Biochemist: A phenylalanine sits on a strand of the target, with a glycine-containing loop on one side and a glutamate on the other. The target is the HicB-like antitoxin domain-containing protein from Candidatus Shapirobacteria, possibly just one domain of it, and the design is a helical minibinder of 91 residues.

The target sequence is MVNQSFKIILEQDEDGVFVASVPAVPGCFAEGKTYEKVMENIKEALSLCLDVANKDKDYHAKIDWSDGNKSKFFGIVNLNMPMLAC

The starting binder is SKRRSARRKFRKANLALLKKMAKLLKLSDDGSSKDELREAISELEEISDAADEILEALDESDDSSWRDSFREIKEFARGVIERVRAKLKAA

Co-folded model of the target and the binder:
Amino acid sequence: MVNQSFKIILEQDEDGVFVASVPAVPGCFAEGKTYEKVMENIKEALSLCLDVANKDKDYHAKIDWSDGNKSKFFGIVNLNMPMLAC
Amino acid sequence: SKRRSARRKFRKANLALLKKMAKLLKLSDDGSSKDELREAISELEEISDAADEILEALDESDDSSWRDSFREIKEFARGVIERVRAKLKAA
Repeated sequence: MVNQSFKIILEQDEDGVFVASVPAVPGCFAEGKTYEKVMENIKEALSLCLDVANKDKDYHAKIDWSDGNKSKFFGIVNLNMPMLAC
Repeated sequence: SKRRSARRKFRKANLALLKKMAKLLKLSDDGSSKDELREAISELEEISDAADEILEALDESDDSSWRDSFREIKEFARGVIERVRAKLKAA
């Protein structure tokens, strides 16, 4: 059996709460006050979504099962440029 | 603020919807009693209805992908309910 992988988008909102989502899987998102907690919660949410997909062909068809085989995404970073005002 | 509260309520409602949908599908596959299936349908419908109010509170520009995903999940839930109801009627 081959493990299935999915990309996760992780953000922090203005209150510092972590919010995670799995773009390939409809309705799969979670939140947590710490990085560790949101990672636990998104795994739980994803497990529920996969349970549904195992029993509902229409939902199964909406998941992008190829997401783990696409180009790797490492993140978004801020680039600060020192600019001279003239 | 009102938007942060709505987003949090939306995420909770979405998780509850997934849980109830998974429960209904499992009960159906396990050949559970008609009373159990009717109760699970009612629970799923209640969550879906409550979530509609939360969905209307979300700002269209800020949460459009999550809102669209939630609408899609609701359509899947409706389809599951219809299939289980058809089984109940045929039995």

Structural biologist: All the structures and outcomes here are computed predictions, plausible but unconfirmed by measurement. The binder meets the target with helices 1 and 3, and each mutant is made from, and compared with, the best design so far.

Biochemist: Does R8F/N14T/E72R/I73N bind more tightly or more loosely than the starting design?

Structural biologist: Far more loosely, by prediction. Originally, the binder's N14 hydrogen-bonds to the backbone of target G27, its E72 pairs with target K62, and its I73 rests against target P26, G27 and Y59. The mutant cannot be placed reliably on the target, and no single mutation can be blamed.

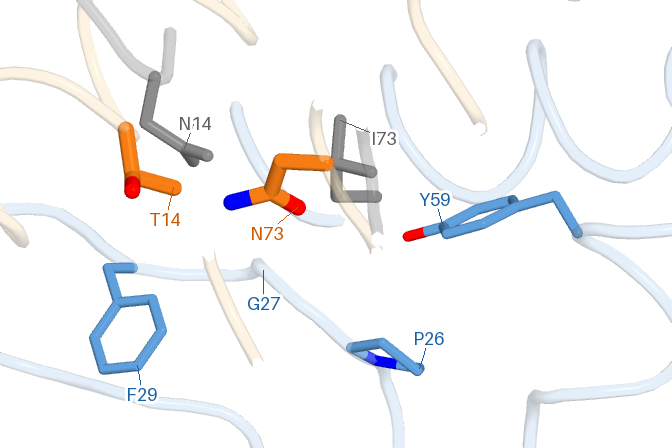
I73N and N14T near target P26, G27, F29 and Y59, with old side chains gray, new ones orange and target residues blue. Here and below, any dashes link polar atoms that lie close in one sampled model; a bond that most other predictions lack is treated as absent in the text.

Biochemist: What does N14G do to affinity?

Structural biologist: It lowers the predicted affinity. Glycine at this helix 1 position loses the hydrogen bond to target G27 and only grazes target F29. It also tends to destabilize helices, which may add to the cost.

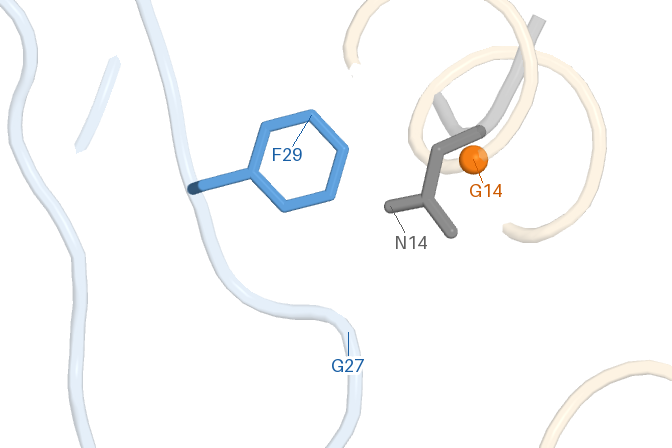
N14G beside target G27 and F29.

Biochemist: What affinity change is expected for R11F?

Structural biologist: An increase is expected, making this the best design so far. On helix 1, arginine lies against target V19 and F29 and forms a salt bridge with E31. Phenylalanine gives up that bridge but covers target V19, F29, A30 and E31. A flat, nonpolar ring probably suits this largely hydrophobic strand surface.

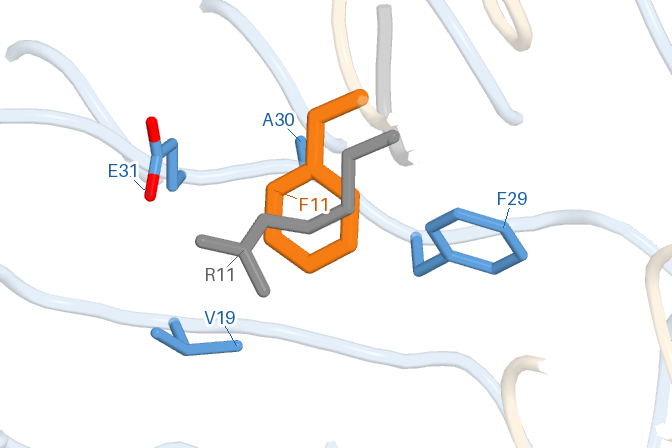
R11F against target V19, F29, A30 and E31.

Biochemist: Is N14W favourable or unfavourable for binding?

Structural biologist: Strongly unfavourable in the model. Tryptophan touches more of the target, reaching G27, C28, F29 and A45, but the hydrogen bonds from binder positions 14 and 69 to the target's G27 backbone both disappear. Extra bulk seems a poor substitute for that polar fit.

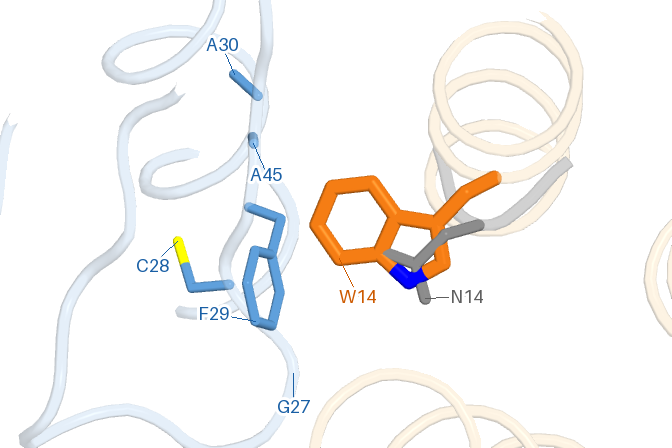
N14W among target G27, C28, F29, A30 and A45.

Biochemist: Is R4H/F11I/K26P/V80A a poorer binder than the best design so far?

Structural biologist: Yes, it is predicted to be much poorer. Binder H4 lacks arginine's salt bridge to target D15, and A80 has no stable contact, although I11 touches the same residues as the ring did. Proline may also distort helix 1, but these effects cannot be separated.

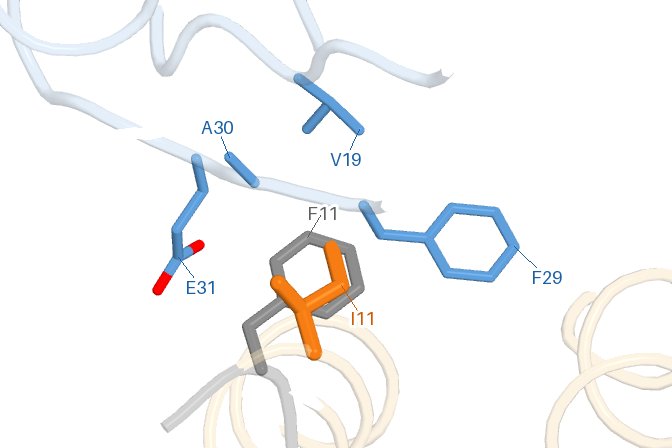
F11I against target V19, F29, A30 and E31.

Biochemist: Does V80I tighten or loosen binding?

Structural biologist: It tightens predicted binding greatly, and is carried forward. Valine on helix 3 hardly reaches target D56, whereas isoleucine, one carbon larger, settles against it. Binder S69 and F70 also gain contact with target F29, so the whole helix may be seated better.

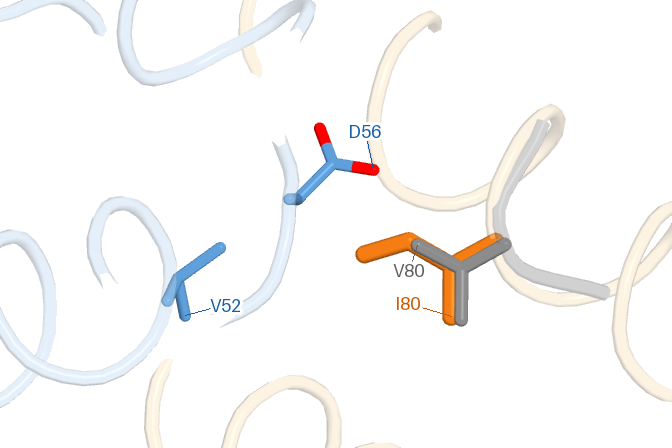
V80I near target V52 and D56.

Biochemist: How does the reversal F11R affect affinity?

Structural biologist: It lowers the computed affinity sharply. Arginine recovers its salt bridge to target E31 but leaves target F29 and A30, and binder R7 loses its bridges to target D13 and E31. Covering the strand again appears to be worth more than a charge pair at this position.

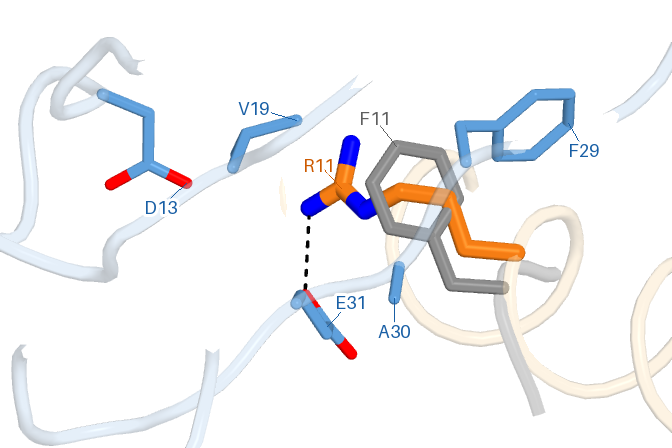
F11R with target D13, V19, F29, A30 and E31.

Biochemist: What change should I expect from F70M?

Structural biologist: A decrease in predicted affinity. The binder's F70, on helix 3, leans on target F29, while methionine makes no lasting contact. A rigid aromatic ring probably meets the target's ring better than a flexible chain can.

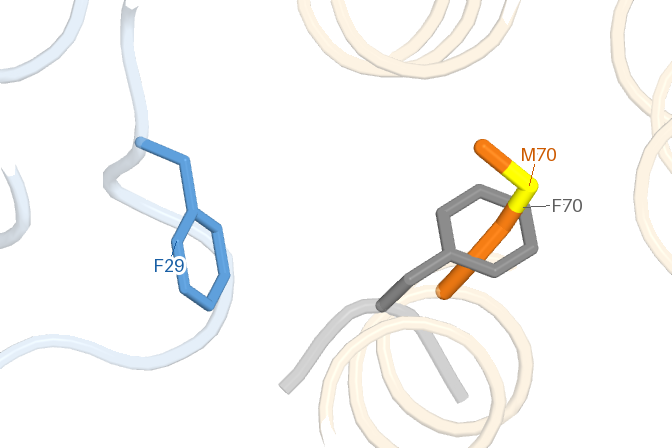
F70M beside target F29.

Biochemist: Is F10M/A22K/W66R/F76S favourable or unfavourable?

Structural biologist: Favourable, by prediction, and it becomes the best design so far. On helix 1, binder K22 forms a salt bridge with target D51, which alanine only brushed, and M10 keeps the contact with target F29. On helix 3, R66 stays against target F29, adds V19 and pairs with E11. Binder S76 trades packing against target D58, Y59 and K62 for a hydrogen bond to K62. The new charge pairs plausibly help, but the credit belongs to the set.

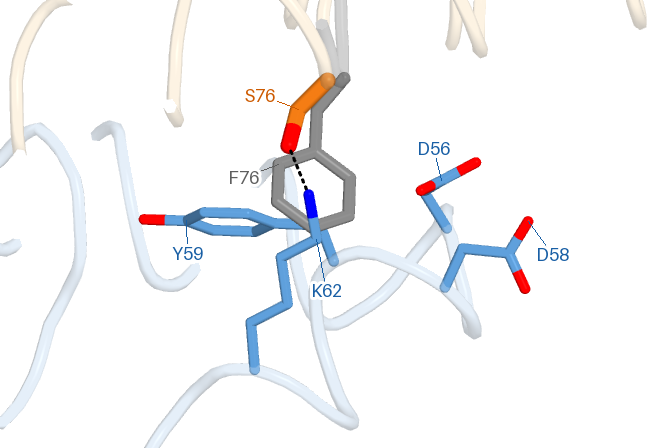
F76S near target D56, D58, Y59 and K62.

Biochemist: Does S69W make a poorer binder?

Structural biologist: Yes, a poorer one in the model. This helix 3 serine hydrogen-bonds to the backbone of target G27. Tryptophan spreads over target S21, P23, P26 and F29 but forfeits that bond, and the added surface apparently does not repay it.

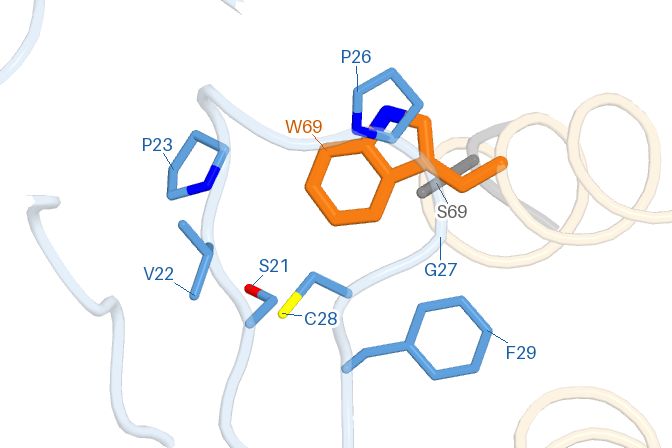
S69W with target S21, P23, P26, G27 and F29.

Biochemist: Does R4K/R7N/M10W/F70I hold the target more tightly or more loosely?

Structural biologist: Much more loosely, the prediction says. Binder K4 still pairs with target E14 and D15, and W10 still meets target F29. However, binder N7 loses the salt bridges to target D13 and E14, and I70 loses target F29. Either loss could matter, though neither is isolated here.

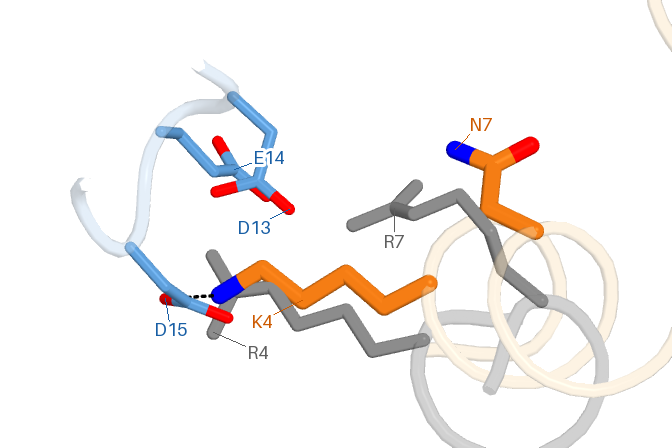
R4K and R7N facing target D13, E14 and D15.

Biochemist: What does N14Q/D29G/F70Q/I73F do to affinity?

Structural biologist: It reduces the modelled affinity greatly. Binder G29 cannot keep the salt bridge to target K55. Yet the binder's Q14 retains the bond to target G27, its Q70 touches target F29, and its F73 covers target P26, G27 and Y59. The contacts only partly explain so large a drop.

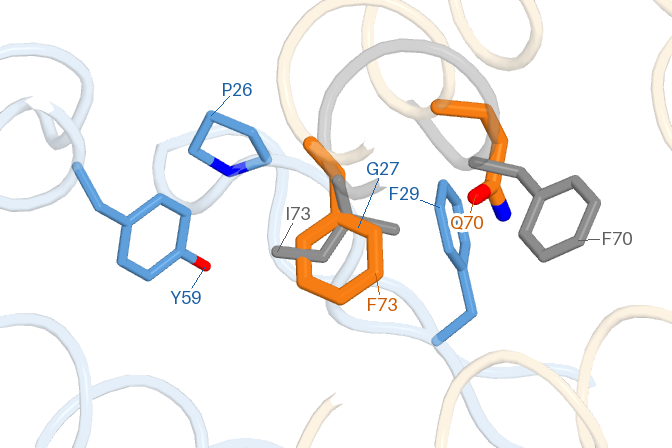
I73F and F70Q near target P26, G27, F29 and Y59.

Biochemist: What is the expected change with F11M?

Structural biologist: Affinity is expected to decrease. Methionine keeps target F29, A30 and E31 but no longer reaches V19. Being hydrophobic is apparently not enough, and the breadth of the ring probably matters too.

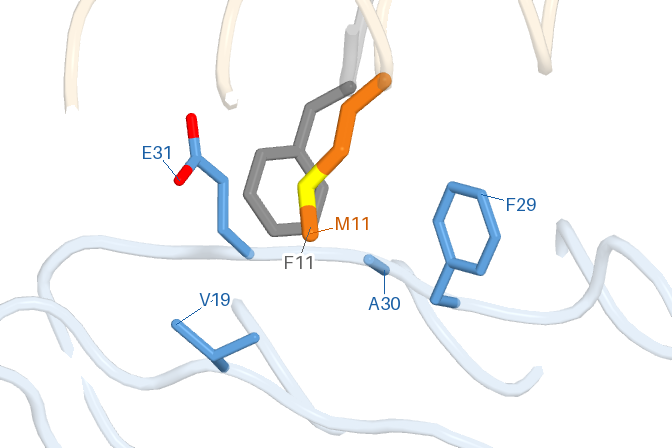
F11M against target V19, F29, A30 and E31.

Biochemist: Does R7E/M21N/K22R/L25M favour or disfavour binding?

Structural biologist: It is predicted to be very unfavourable. Binder E7 loses the bridges to target D13 and E14, which may now repel it, and N21 scarcely touches target V52, where methionine packed. Binder R22 keeps the bridge to target D51, and M25 keeps target V52 and K55 but not D56. The charge reversal is a reasonable suspect, though unproven.

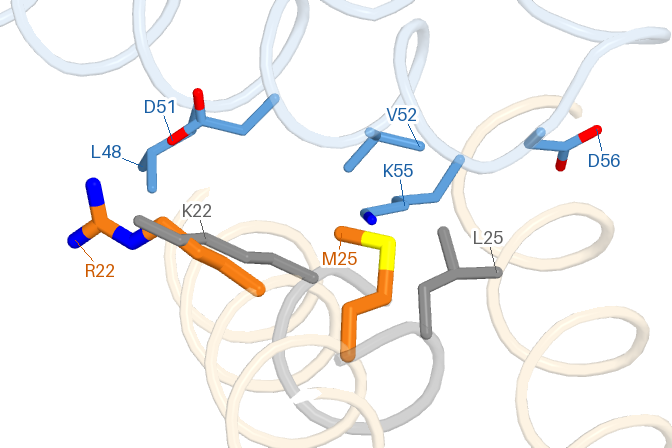
L25M and K22R along target L48, D51, V52, K55 and D56.

Biochemist: Is K19H a poorer binder than the best design so far?

Structural biologist: No, it is modelled as about equivalent, and lysine stays. Histidine on helix 1 replaces the salt bridge to target E44 with a hydrogen bond and still lies against target L48, so it seems to do much the same job.

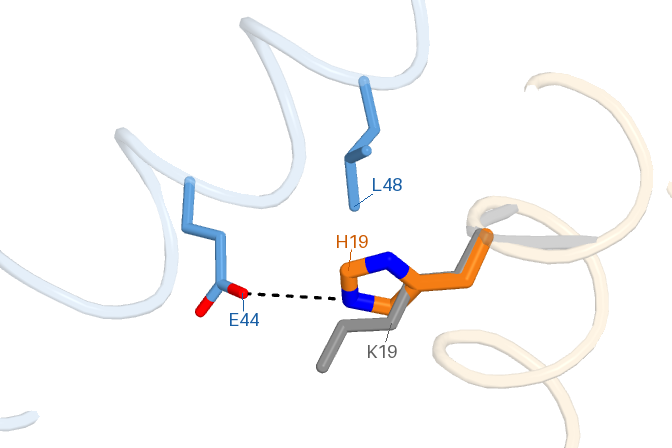
K19H beside target E44 and L48.

Biochemist: Is binding tighter or looser with I80W?

Structural biologist: Far looser, as computed. Tryptophan keeps target D56, adds a hydrogen bond to it and reaches target K55. Meanwhile, binder L25 loses target D56, and binder S76 loses its bond to target K62. The large ring may crowd a spot that isoleucine fills and valine underfills.

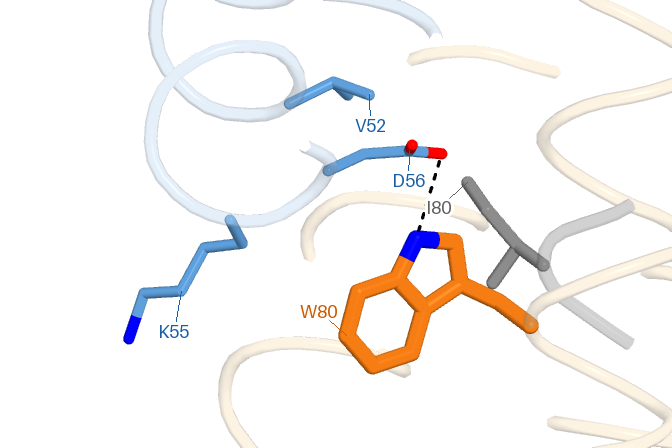
I80W near target V52, K55 and D56.

Biochemist: What does S69A do to affinity?

Structural biologist: It lowers it, by prediction. Alanine still touches target F29 but has no hydroxyl to offer the target's G27 backbone. Both a smaller and a larger residue lose that bond and fare worse, which suggests that the bond itself matters.

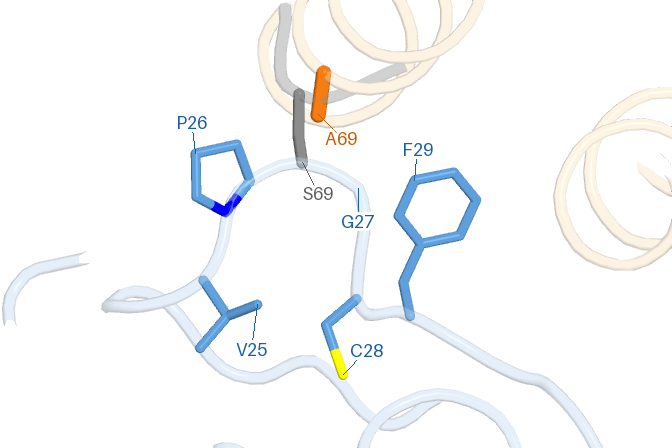
S69A beside target V25, P26, G27, C28 and F29.

Biochemist: What change in affinity comes with N14E?

Structural biologist: A predicted decrease. Glutamate stays against target G27 and F29, but its hydrogen bond goes to the backbone of F29 instead of G27. Unlike asparagine's amide, a carboxylate cannot donate a hydrogen bond, which may explain the switch. Binder F11 also slips off target V19 and E31.

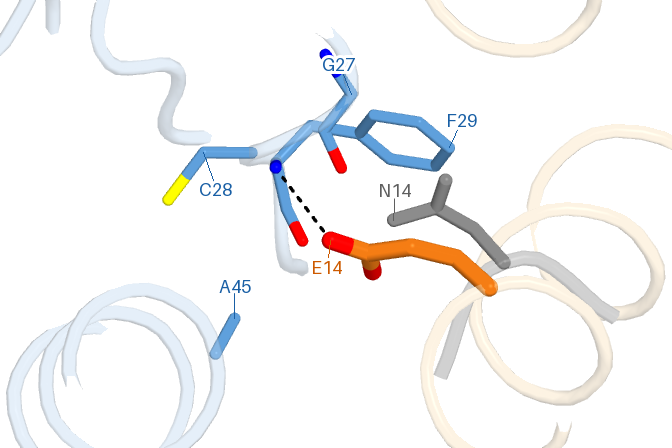
N14E among target G27, C28, F29 and A45.

Biochemist: Which design is best overall?

Structural biologist: The one carrying F10M/R11F/A22K/W66R/F76S/V80I. It is predicted to bind far better than the start, with a confidently modelled interface.

Its sequence is SKRRSARRKMFKANLALLKKMKKLLKLSDDGSSKDELREAISELEEISDAADEILEALDESDDSSRRDSFREIKESARGIIERVRAKLKAA

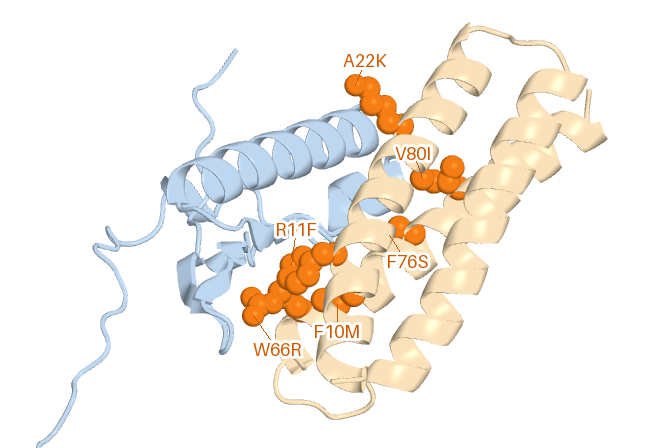
The final complex, with the target pale blue, the binder pale orange and side chains that differ from the start as orange spheres.

Biochemist: So what does this target want from a binder?

Structural biologist: The predictions favour close packing around target F29, with phenylalanine at binder positions 11 and 70. Next to that patch, they favour the small hydrogen-bond donors N14 and S69 on the binder, both directed at the backbone of target G27. At binder position 80, against target D56, they prefer isoleucine to either valine or tryptophan.

Around this core, the favoured design matches the target's acidic residues with positive charges. Binder R4 and R7 face the target's D13 to D15 loop, binder K22 meets target D51, and binder R66 meets target E11. The binder's nonpolar L18, M21 and L25 lie along the target helix that carries L48 and V52. These preferences are less certain, since they rest on contacts and combined mutations. Binder position 19 accepts lysine or histidine.

The predictions argue against tryptophan at binder positions 14, 69 and 80, against giving up the bonds to target G27, and against replacing the rings at binder positions 11 and 70 with flexible chains. Touching more of this target does not by itself improve predicted binding, because a new contact can come at the cost of one that fits better.